User: What draws my eye on this target, a DUF7683 domain-containing protein from Cytophagales, is a phenylalanine in a surface loop: a large, greasy ring that a binder might cover. The target sequence, which may be one domain of the protein, is MNIHPFSEVERYIRFFEKERDQFMTGEILLESVQLVDLLKLIPEEEYKDDFLLFNCYELNEKRLEFLAKLLNKEIPYDLRKYKYYLEANSK
The binder is a nanobody, a single antibody domain, and its starting sequence is EVQLVESGGGLVQTGGSLRLSCTASGSISSLVPVGWYRQVPGTQYELVAGILPSGRLSYEDSVKGRFTISRDNAKNTLYLQMNSLKPEDTGMYYCAGVSLDDIYGSWGQGTQVTVSS

Here is the predicted structure of the unmutated complex.
Amino acid sequence: MNIHPFSEVERYIRFFEKERDQFMTGEILLESVQLVDLLKLIPEEEYKDDFLLFNCYELNEKRLEFLAKLLNKEIPYDLRKYKYYLEANSK
Amino acid sequence: EVQLVESGGGLVQTGGSLRLSCTASGSISSLVPVGWYRQVPGTQYELVAGILPSGRLSYEDSVKGRFTISRDNAKNTLYLQMNSLKPEDTGMYYCAGVSLDDIYGSWGQGTQVTVSS
Repeated sequence: MNIHPFSEVERYIRFFEKERDQFMTGEILLESVQLVDLLKLIPEEEYKDDFLLFNCYELNEKRLEFLAKLLNKEIPYDLRKYKYYLEANSK
Repeated sequence: EVQLVESGGGLVQTGGSLRLSCTASGSISSLVPVGWYRQVPGTQYELVAGILPSGRLSYEDSVKGRFTISRDNAKNTLYLQMNSLKPEDTGMYYCAGVSLDDIYGSWGQGTQVTVSS
């Protein structure tokens, strides 16, 4: 029986208003996104010892567009109003 | 699918040492990045040490200077040498790695490390 702990980890784009950054405005579940692709998104110098990407990572325009391609759908975003993060939760 | 098997855990007193080993069903060198995570009861998984794609070694601050990660390709084994162990180091230790064959990466069954005061 092979149990993959990552299958119990959900990953999200979470976003927060810049003026009210203590409260999450919304989230988008990243279904079927592979860890190897996320490791292309977040460079080694940034993730360092967090190679399973359990920490929070800020998403700029290029990172959001990369994720949109991985999900094969448009992700409307407004970087003037919101900050976006790649986040992980265990279930 | 890659299978990872950890060994070398056990009960040790504060200040003691343990050496953890990890083998893979394929070549351990094909797992990049590769390293060790741990879970202390009641907490989330915690990074311990890793060998990054560049070959750079990375360590969690709380273990730096006490733990050493290494890989022996001839023996197909990843090691974690743990010195100066503290009760806070108690937990289940997992060998983890990323390969092209795993959508989510690979994670072993774990080996228990218990550090008594």
Where does that phenylalanine sit, and how far can we trust what we say about it?

Expert: It is F51, in a loop with D49, D50, L52 and F54. Nearby helices supply E44 and Y47 on one side and L35, V36 and L39 on another, so the site mixes greasy surface with negative charge. Everything said here about binding is presumably a reasonable guess from a structure prediction model; nothing has been measured. The starting design has no reliably predicted placement on the target. Numbering simply counts along each chain.

User: Then let's start with Y104, in the binder's third variable loop, CDR3. Its contacts are unresolved in the starting design, our current lead. Is the Y104F variant predicted to be a poorer binder of the target than the current lead?

Expert: Yes, a poorer binder by prediction, so the starting design stays the current lead. F104 has no dependable contacts either. The substitution removes only a hydroxyl, so that polar group may be useful, though the contacts cannot show where.

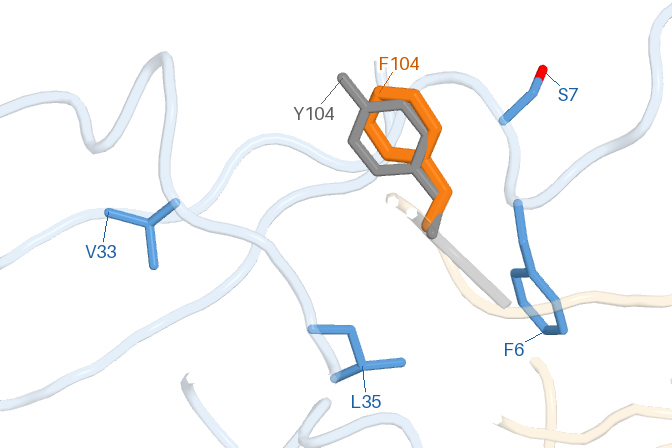
Y104F, with the old side chain in gray, the new one in orange and the target's F6, S7, V33 and L35 in blue. The close-ups each come from a single predicted structure, whose polar contacts are dashed; only those that persist from model to model count as bonds in the text.

User: S54 is in CDR2, the second variable loop, and its contacts are also unresolved. Is S54N predicted to be deleterious to binding of the target?

Expert: Yes, deleterious, and S54 is kept. N54 gains no contact that can be trusted. Asparagine is still polar but larger than serine, so size may be the problem; the contacts don't settle it.

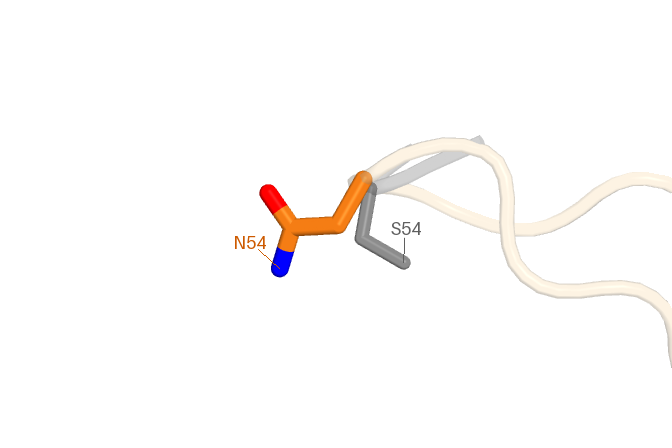
S54N, with the old binder laid onto the new pose; no target residue is close enough to be drawn.

User: The next trial combines three substitutions: V34E in CDR1, Y59A in CDR2 and S99F in CDR3. None of the old residues has a resolved contact. Is predicted binding lower or higher after V34E, Y59A and S99F?

Expert: Lower, so none of the three is carried forward. The new residues have no resolved contacts. Together they add a charge, remove an aromatic ring and add another elsewhere. Any of these could hurt, and the trial cannot say which does.

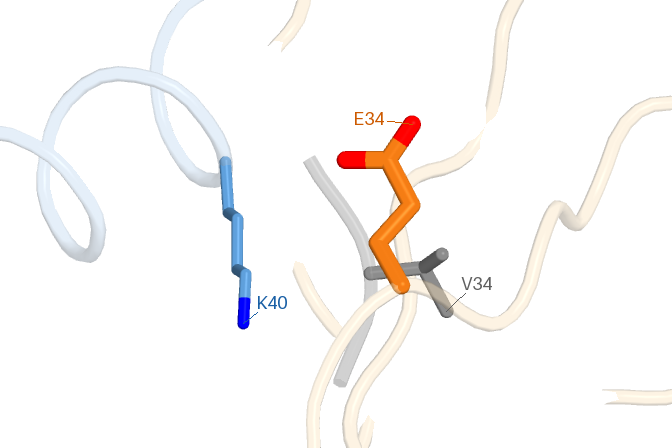
V34E, with the old binder laid onto the new pose and the target's K40 drawn.

User: G97 sits near the start of CDR3, again without a resolved contact. Is the G97M variant predicted to be a poorer binder than the current lead?

Expert: Yes, a poorer binder, and G97 stays. M97 makes no contact the model is sure of. Methionine puts a long side chain where there was none, so crowding is a fair guess, but only a guess.

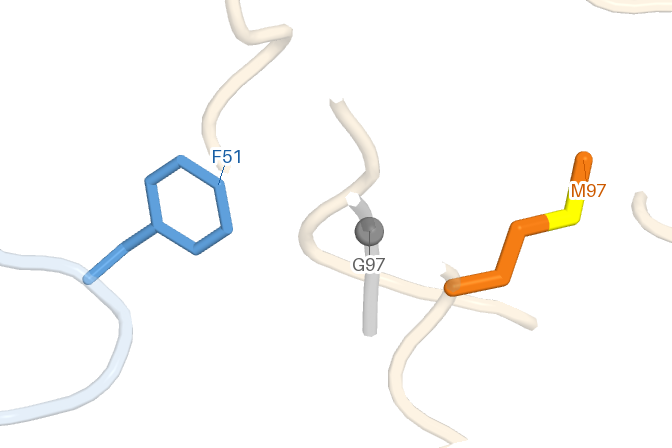
G97M, with the target's F51 drawn.

User: S99 is also in CDR3, two positions along, and its contacts are unresolved too. Is S99A predicted to be deleterious?

Expert: No; it is advantageous, by a plain margin, and the S99A design becomes the current lead. A99 now comes just within reach of the target's V36. Losing a hydroxyl beside a greasy valine may help, though so slight a contact explains little by itself.

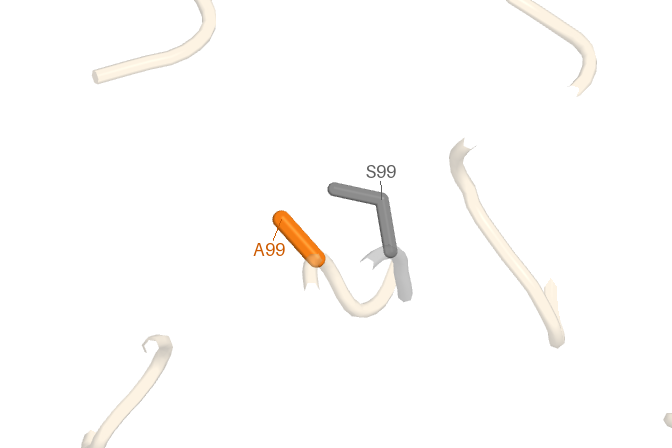
S99A; no target residue is close enough to be drawn.

User: In this new lead, S54 hydrogen-bonds to the target's E44 through both its backbone and its side chain. S58, in CDR2, lies lightly against K48 and D49, and D102, in CDR3, shares a backbone-to-backbone hydrogen bond with L35. Is predicted binding lower or higher after S54L, S58F and D102N together?

Expert: Much lower, so all three are dropped. None of the new residues has a resolved contact. Leucine cannot replace the side-chain hydrogen bond of S54, which probably contributes, but the trial does not separate that loss from the other two substitutions.

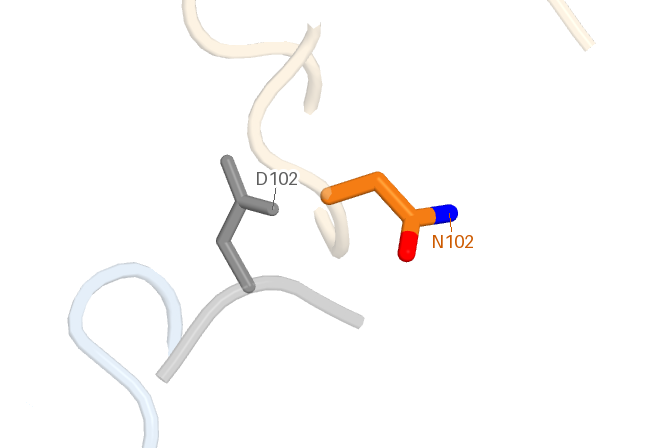
D102N; no target residue is close enough to be drawn.

User: Another trio: S58Y, D102V and A99S, the last of which restores the original serine. S58 still rests lightly on K48 and D49, A99 just meets V36, and D102 keeps its backbone bond to L35. Is this variant predicted to be a poorer binder than the current lead?

Expert: Yes, a far poorer binder, and the current lead is unchanged. The contacts at all three positions become unresolved. Returning to serine undoes a substitution that was favored alone, which may be part of the cost; the shares of the other two cannot be told apart.

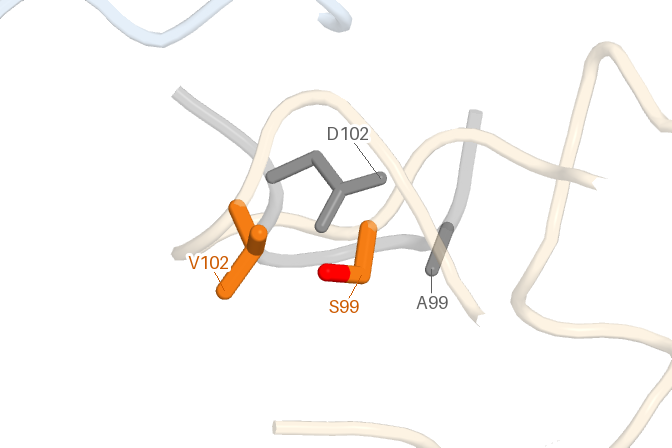
D102V and A99S; no target residue is close enough to be drawn.

User: R56, in CDR2, forms salt bridges with the target's E44 and E45. Is R56T predicted to be deleterious?

Expert: No; it is strongly advantageous, and T56 is carried forward. T56 itself only grazes E44. Elsewhere, the Y37 side chain gains a hydrogen bond to the backbone of F51, the S58 side chain gains one to the backbone of K48, and P53 moves its packing from E44 to Y47. The shorter side chain may let the binder settle better, but the contacts don't fully explain so large a gain after two salt bridges are lost.

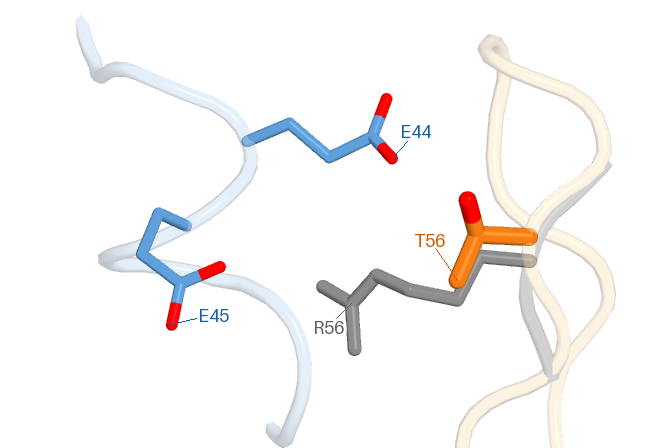
R56T, with the target's E44 and E45 drawn.

User: That leaves S54 as a polar partner for E44, bonded through both backbone and side chain. Is predicted binding lower or higher after S54R?

Expert: Lower, so S54 stays. R54 keeps the backbone hydrogen bond, packs against E44 and forms salt bridges with E44 and E45. The binder's V98 also gains packing on F51, and W107 gains packing and a hydrogen bond at H4. The tally of contacts looks richer, so it does not explain the result; arginine's bulk may cost more than its charge returns.

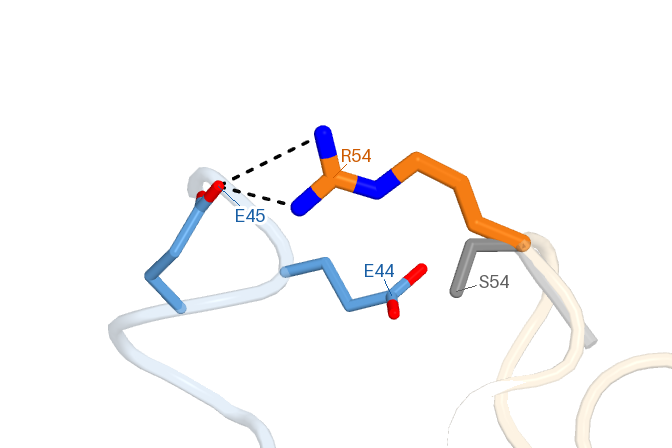
S54R, with the target's E44 and E45 drawn.

User: Now D102 alone, with its backbone-to-backbone hydrogen bond to L35. Is the D102L variant predicted to be a poorer binder than the current lead?

Expert: Yes, a poorer binder, and D102 is retained. L102 only brushes Q34 and L35, and the backbone bond is gone. Y37 gains a hydrogen bond to the target's D50, which evidently does not make up for it. Leucine's bulk may disturb the backbone pairing.

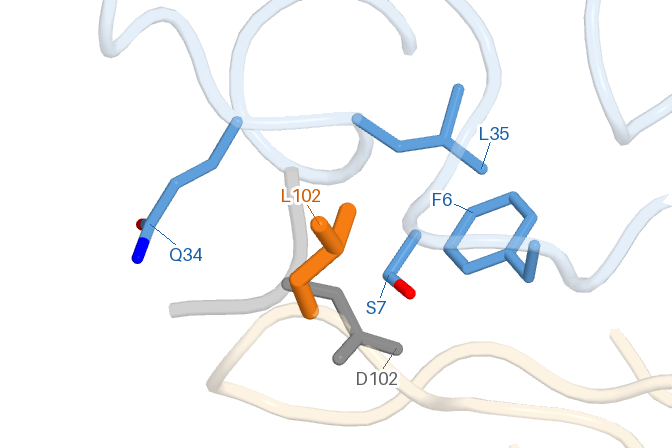
D102L, with the target's F6, S7, Q34 and L35 drawn.

User: L100, in CDR3, has a marginal contact with V36. Is L100I predicted to be deleterious?

Expert: No, it is neutral, and the current lead stands. I100 lightly meets Q34 as well as V36, while V98 loses its packing on V36. Leucine and isoleucine are equally greasy and the same size, which fits so even a result.

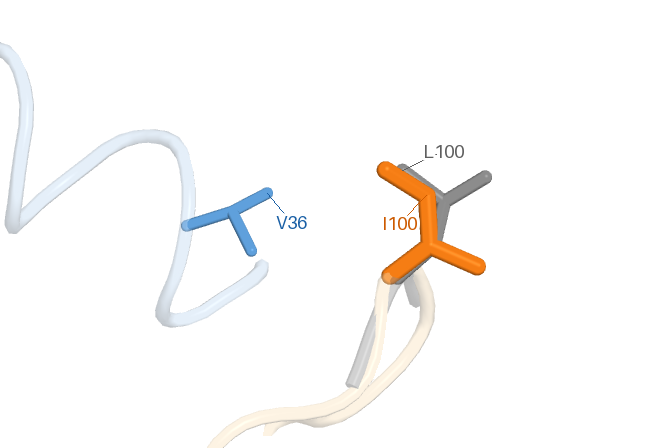
L100I, with the target's V36 drawn.

User: Another combined trial: L52W and S54N in CDR2, with D102S in CDR3. The binder's L52 packs against E44 and K48, S54 has its two hydrogen bonds to E44, and D102 its backbone bond to L35. Is predicted binding lower or higher?

Expert: Much lower, so none of them is kept. No contact is resolved at any of the three positions. Tryptophan is far larger than leucine and may not fit, but the other two substitutions could be just as responsible.

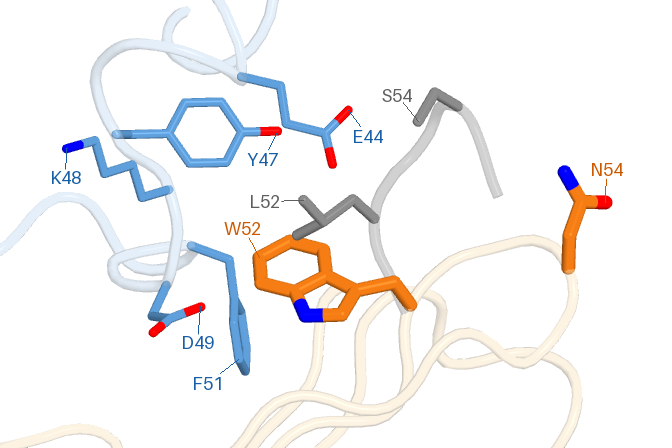
L52W and S54N, with the target's E44, Y47, K48, D49 and F51 drawn.

User: S58 now has its side-chain hydrogen bond to the backbone of K48. Is the S58V variant predicted to be a poorer binder than the current lead?

Expert: Yes, a poorer binder, and S58 stays. V58 only skims K48 and D49. Y37 loses its hydrogen bond to the backbone of F51 and its packing on F54, and P53 loses Y47, while W107 gains packing on H4. Valine cannot form the side-chain hydrogen bond that serine makes, a likely part of the loss.

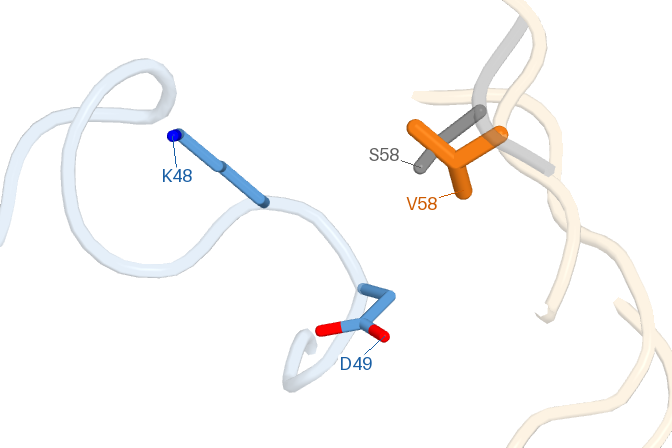
S58V, with the target's K48 and D49 drawn.

User: D101, in CDR3, lightly touches Q34. Is D101E predicted to be deleterious?

Expert: No, it is neutral, so D101 remains. E101 packs more fully on Q34, and W107 gains packing on H4, yet the prediction does not improve. The charge is the same and the side chain only slightly longer, so a small effect is unsurprising.

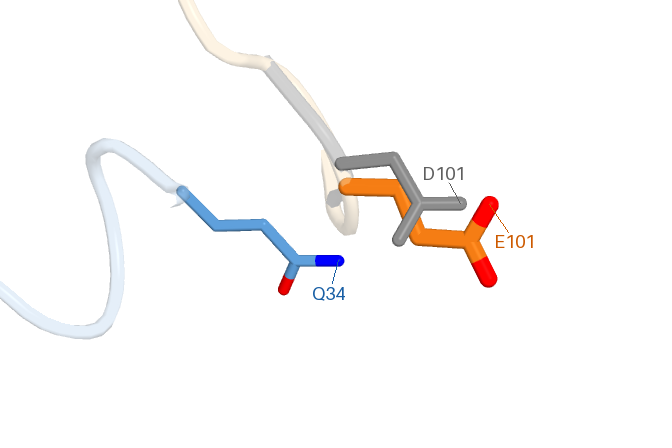
D101E, with the target's Q34 drawn.

User: V34 in CDR1 and G50 at the edge of CDR2 each lie lightly against F51, and D102 holds its backbone bond to L35. Is predicted binding lower or higher after V34F, G50M and D102K?

Expert: Much lower, and all three are set aside. Their contacts are unresolved. Each substitution adds bulk, two of them close to F51, so crowding is plausible, but blame cannot be divided among them.

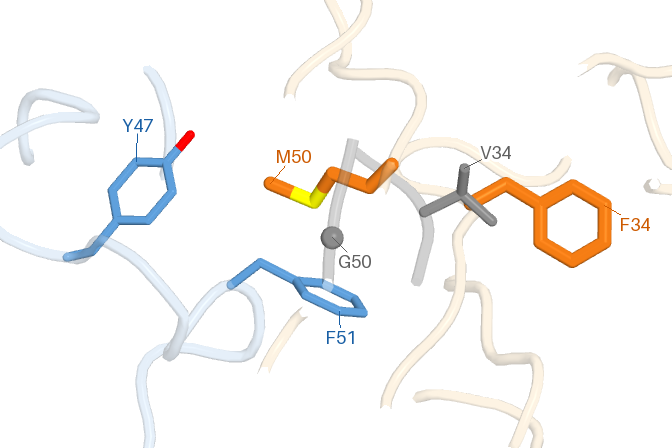
G50M and V34F, with the target's Y47 and F51 drawn.

User: The binder's L52, tested alone this time, packs on E44 and K48. Is the L52H variant predicted to be a poorer binder than the current lead?

Expert: Yes, a far poorer binder, so L52 stays. H52 keeps its packing on E44 but loses K48. Y37 gains a hydrogen bond to the backbone of D49, but loses its hydrogen bond to the backbone of the target's L52 and its packing on that residue and on F54. Histidine is more polar than leucine, so lost greasy contact is a likely cause.

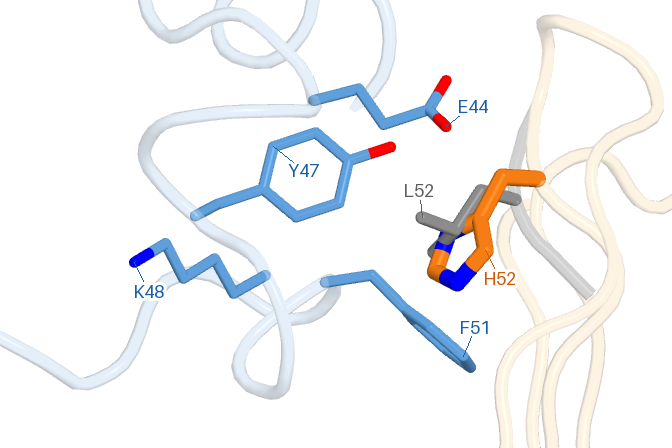
L52H, with the target's E44, Y47, K48 and F51 drawn.

User: Next come S58H, D102A and G105A together. S58 hydrogen-bonds to the backbone of K48 through its side chain, D102 has its backbone bond to L35, and G105, in CDR3, lightly touches the target's L35 and L52. Is this trio predicted to be deleterious?

Expert: No; it is advantageous, by a plain margin, and all three become part of the current lead. H58 packs on K48 and D49 in place of the hydrogen bond, A102 keeps the backbone bond to L35, and A105 packs on the target's L52. Y45 trades P5 for F6, the binder's L52 adds F51, and V98 gives up V36. The added packing may explain the gain, but no single substitution can claim it.

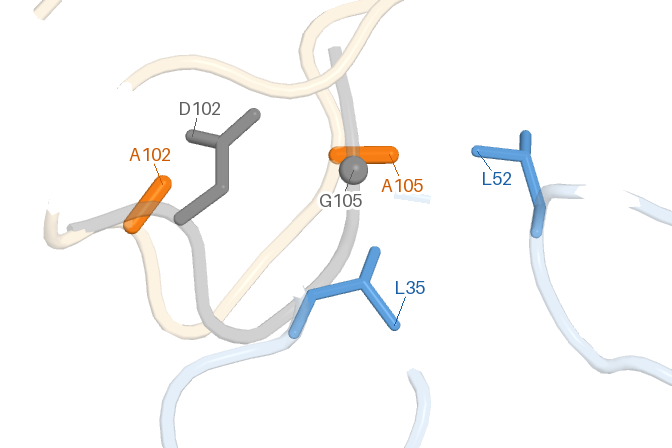
D102A and G105A, with the target's L35 and L52 drawn.

User: With the trials complete, which design is best overall?

Expert: The one from that trio. It differs from the start by R56T, S58H, S99A, D102A and G105A, is predicted to bind far better, and has a confidently modelled interface. Its sequence is EVQLVESGGGLVQTGGSLRLSCTASGSISSLVPVGWYRQVPGTQYELVAGILPSGTLHYEDSVKGRFTISRDNAKNTLYLQMNSLKPEDTGMYYCAGVALDAIYASWGQGTQVTVSS

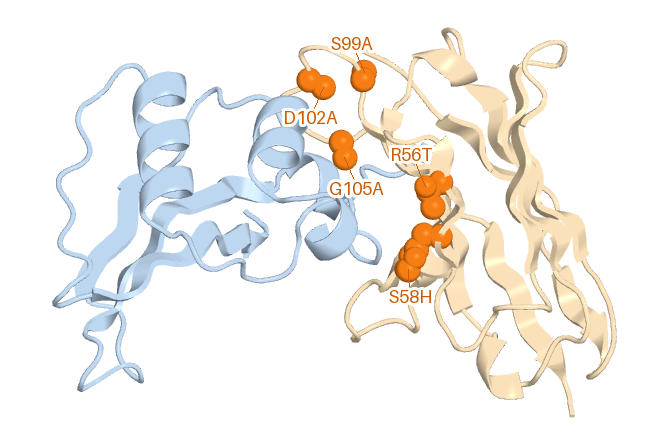
The whole complex, with the target in pale blue, the binder in pale orange, and the side chains that differ from the start as orange spheres.

User: So what does this target want from a binder?

Expert: The predictions favor greasy and aromatic cover for the F51 loop. In the best design P33, Y37, L47 and L52 all pack on F51, Y37 also hydrogen-bonds to the backbone of F51 and L52, and W107 reaches H4, F6, L52 and F54. Position 52 of the binder wants leucine: histidine alone is strongly disfavored, and tryptophan appears only in a failed group.

At E44, they favor a small polar residue. S54 bonds to it through backbone and side chain, while arginine is disfavored at both 54 and 56 despite its salt bridges, so charge matching alone is a poor guide here.

Beside K48 and D49, position 58 should keep some polar character. Serine works and histidine belongs to the best set, while valine alone is worse. Phenylalanine and tyrosine were tried only in failed groups, so they remain uncertain.

Along L35, the backbone bond at position 102 seems to matter more than the acid. Alanine keeps it within the best set, while leucine alone loses it and is worse. Alanine is favored over serine at 99, and also sits at 105 in the best set, though its own share there is unknown. Position 100 accepts leucine or isoleucine, and 101 aspartate or glutamate. Y104, which packs on S7 and E8, is best left as tyrosine.

What to avoid is bulk in tight places: methionine at 97 is disfavored alone, and larger residues at 34 and 50 appear only in a failed group, a weaker warning.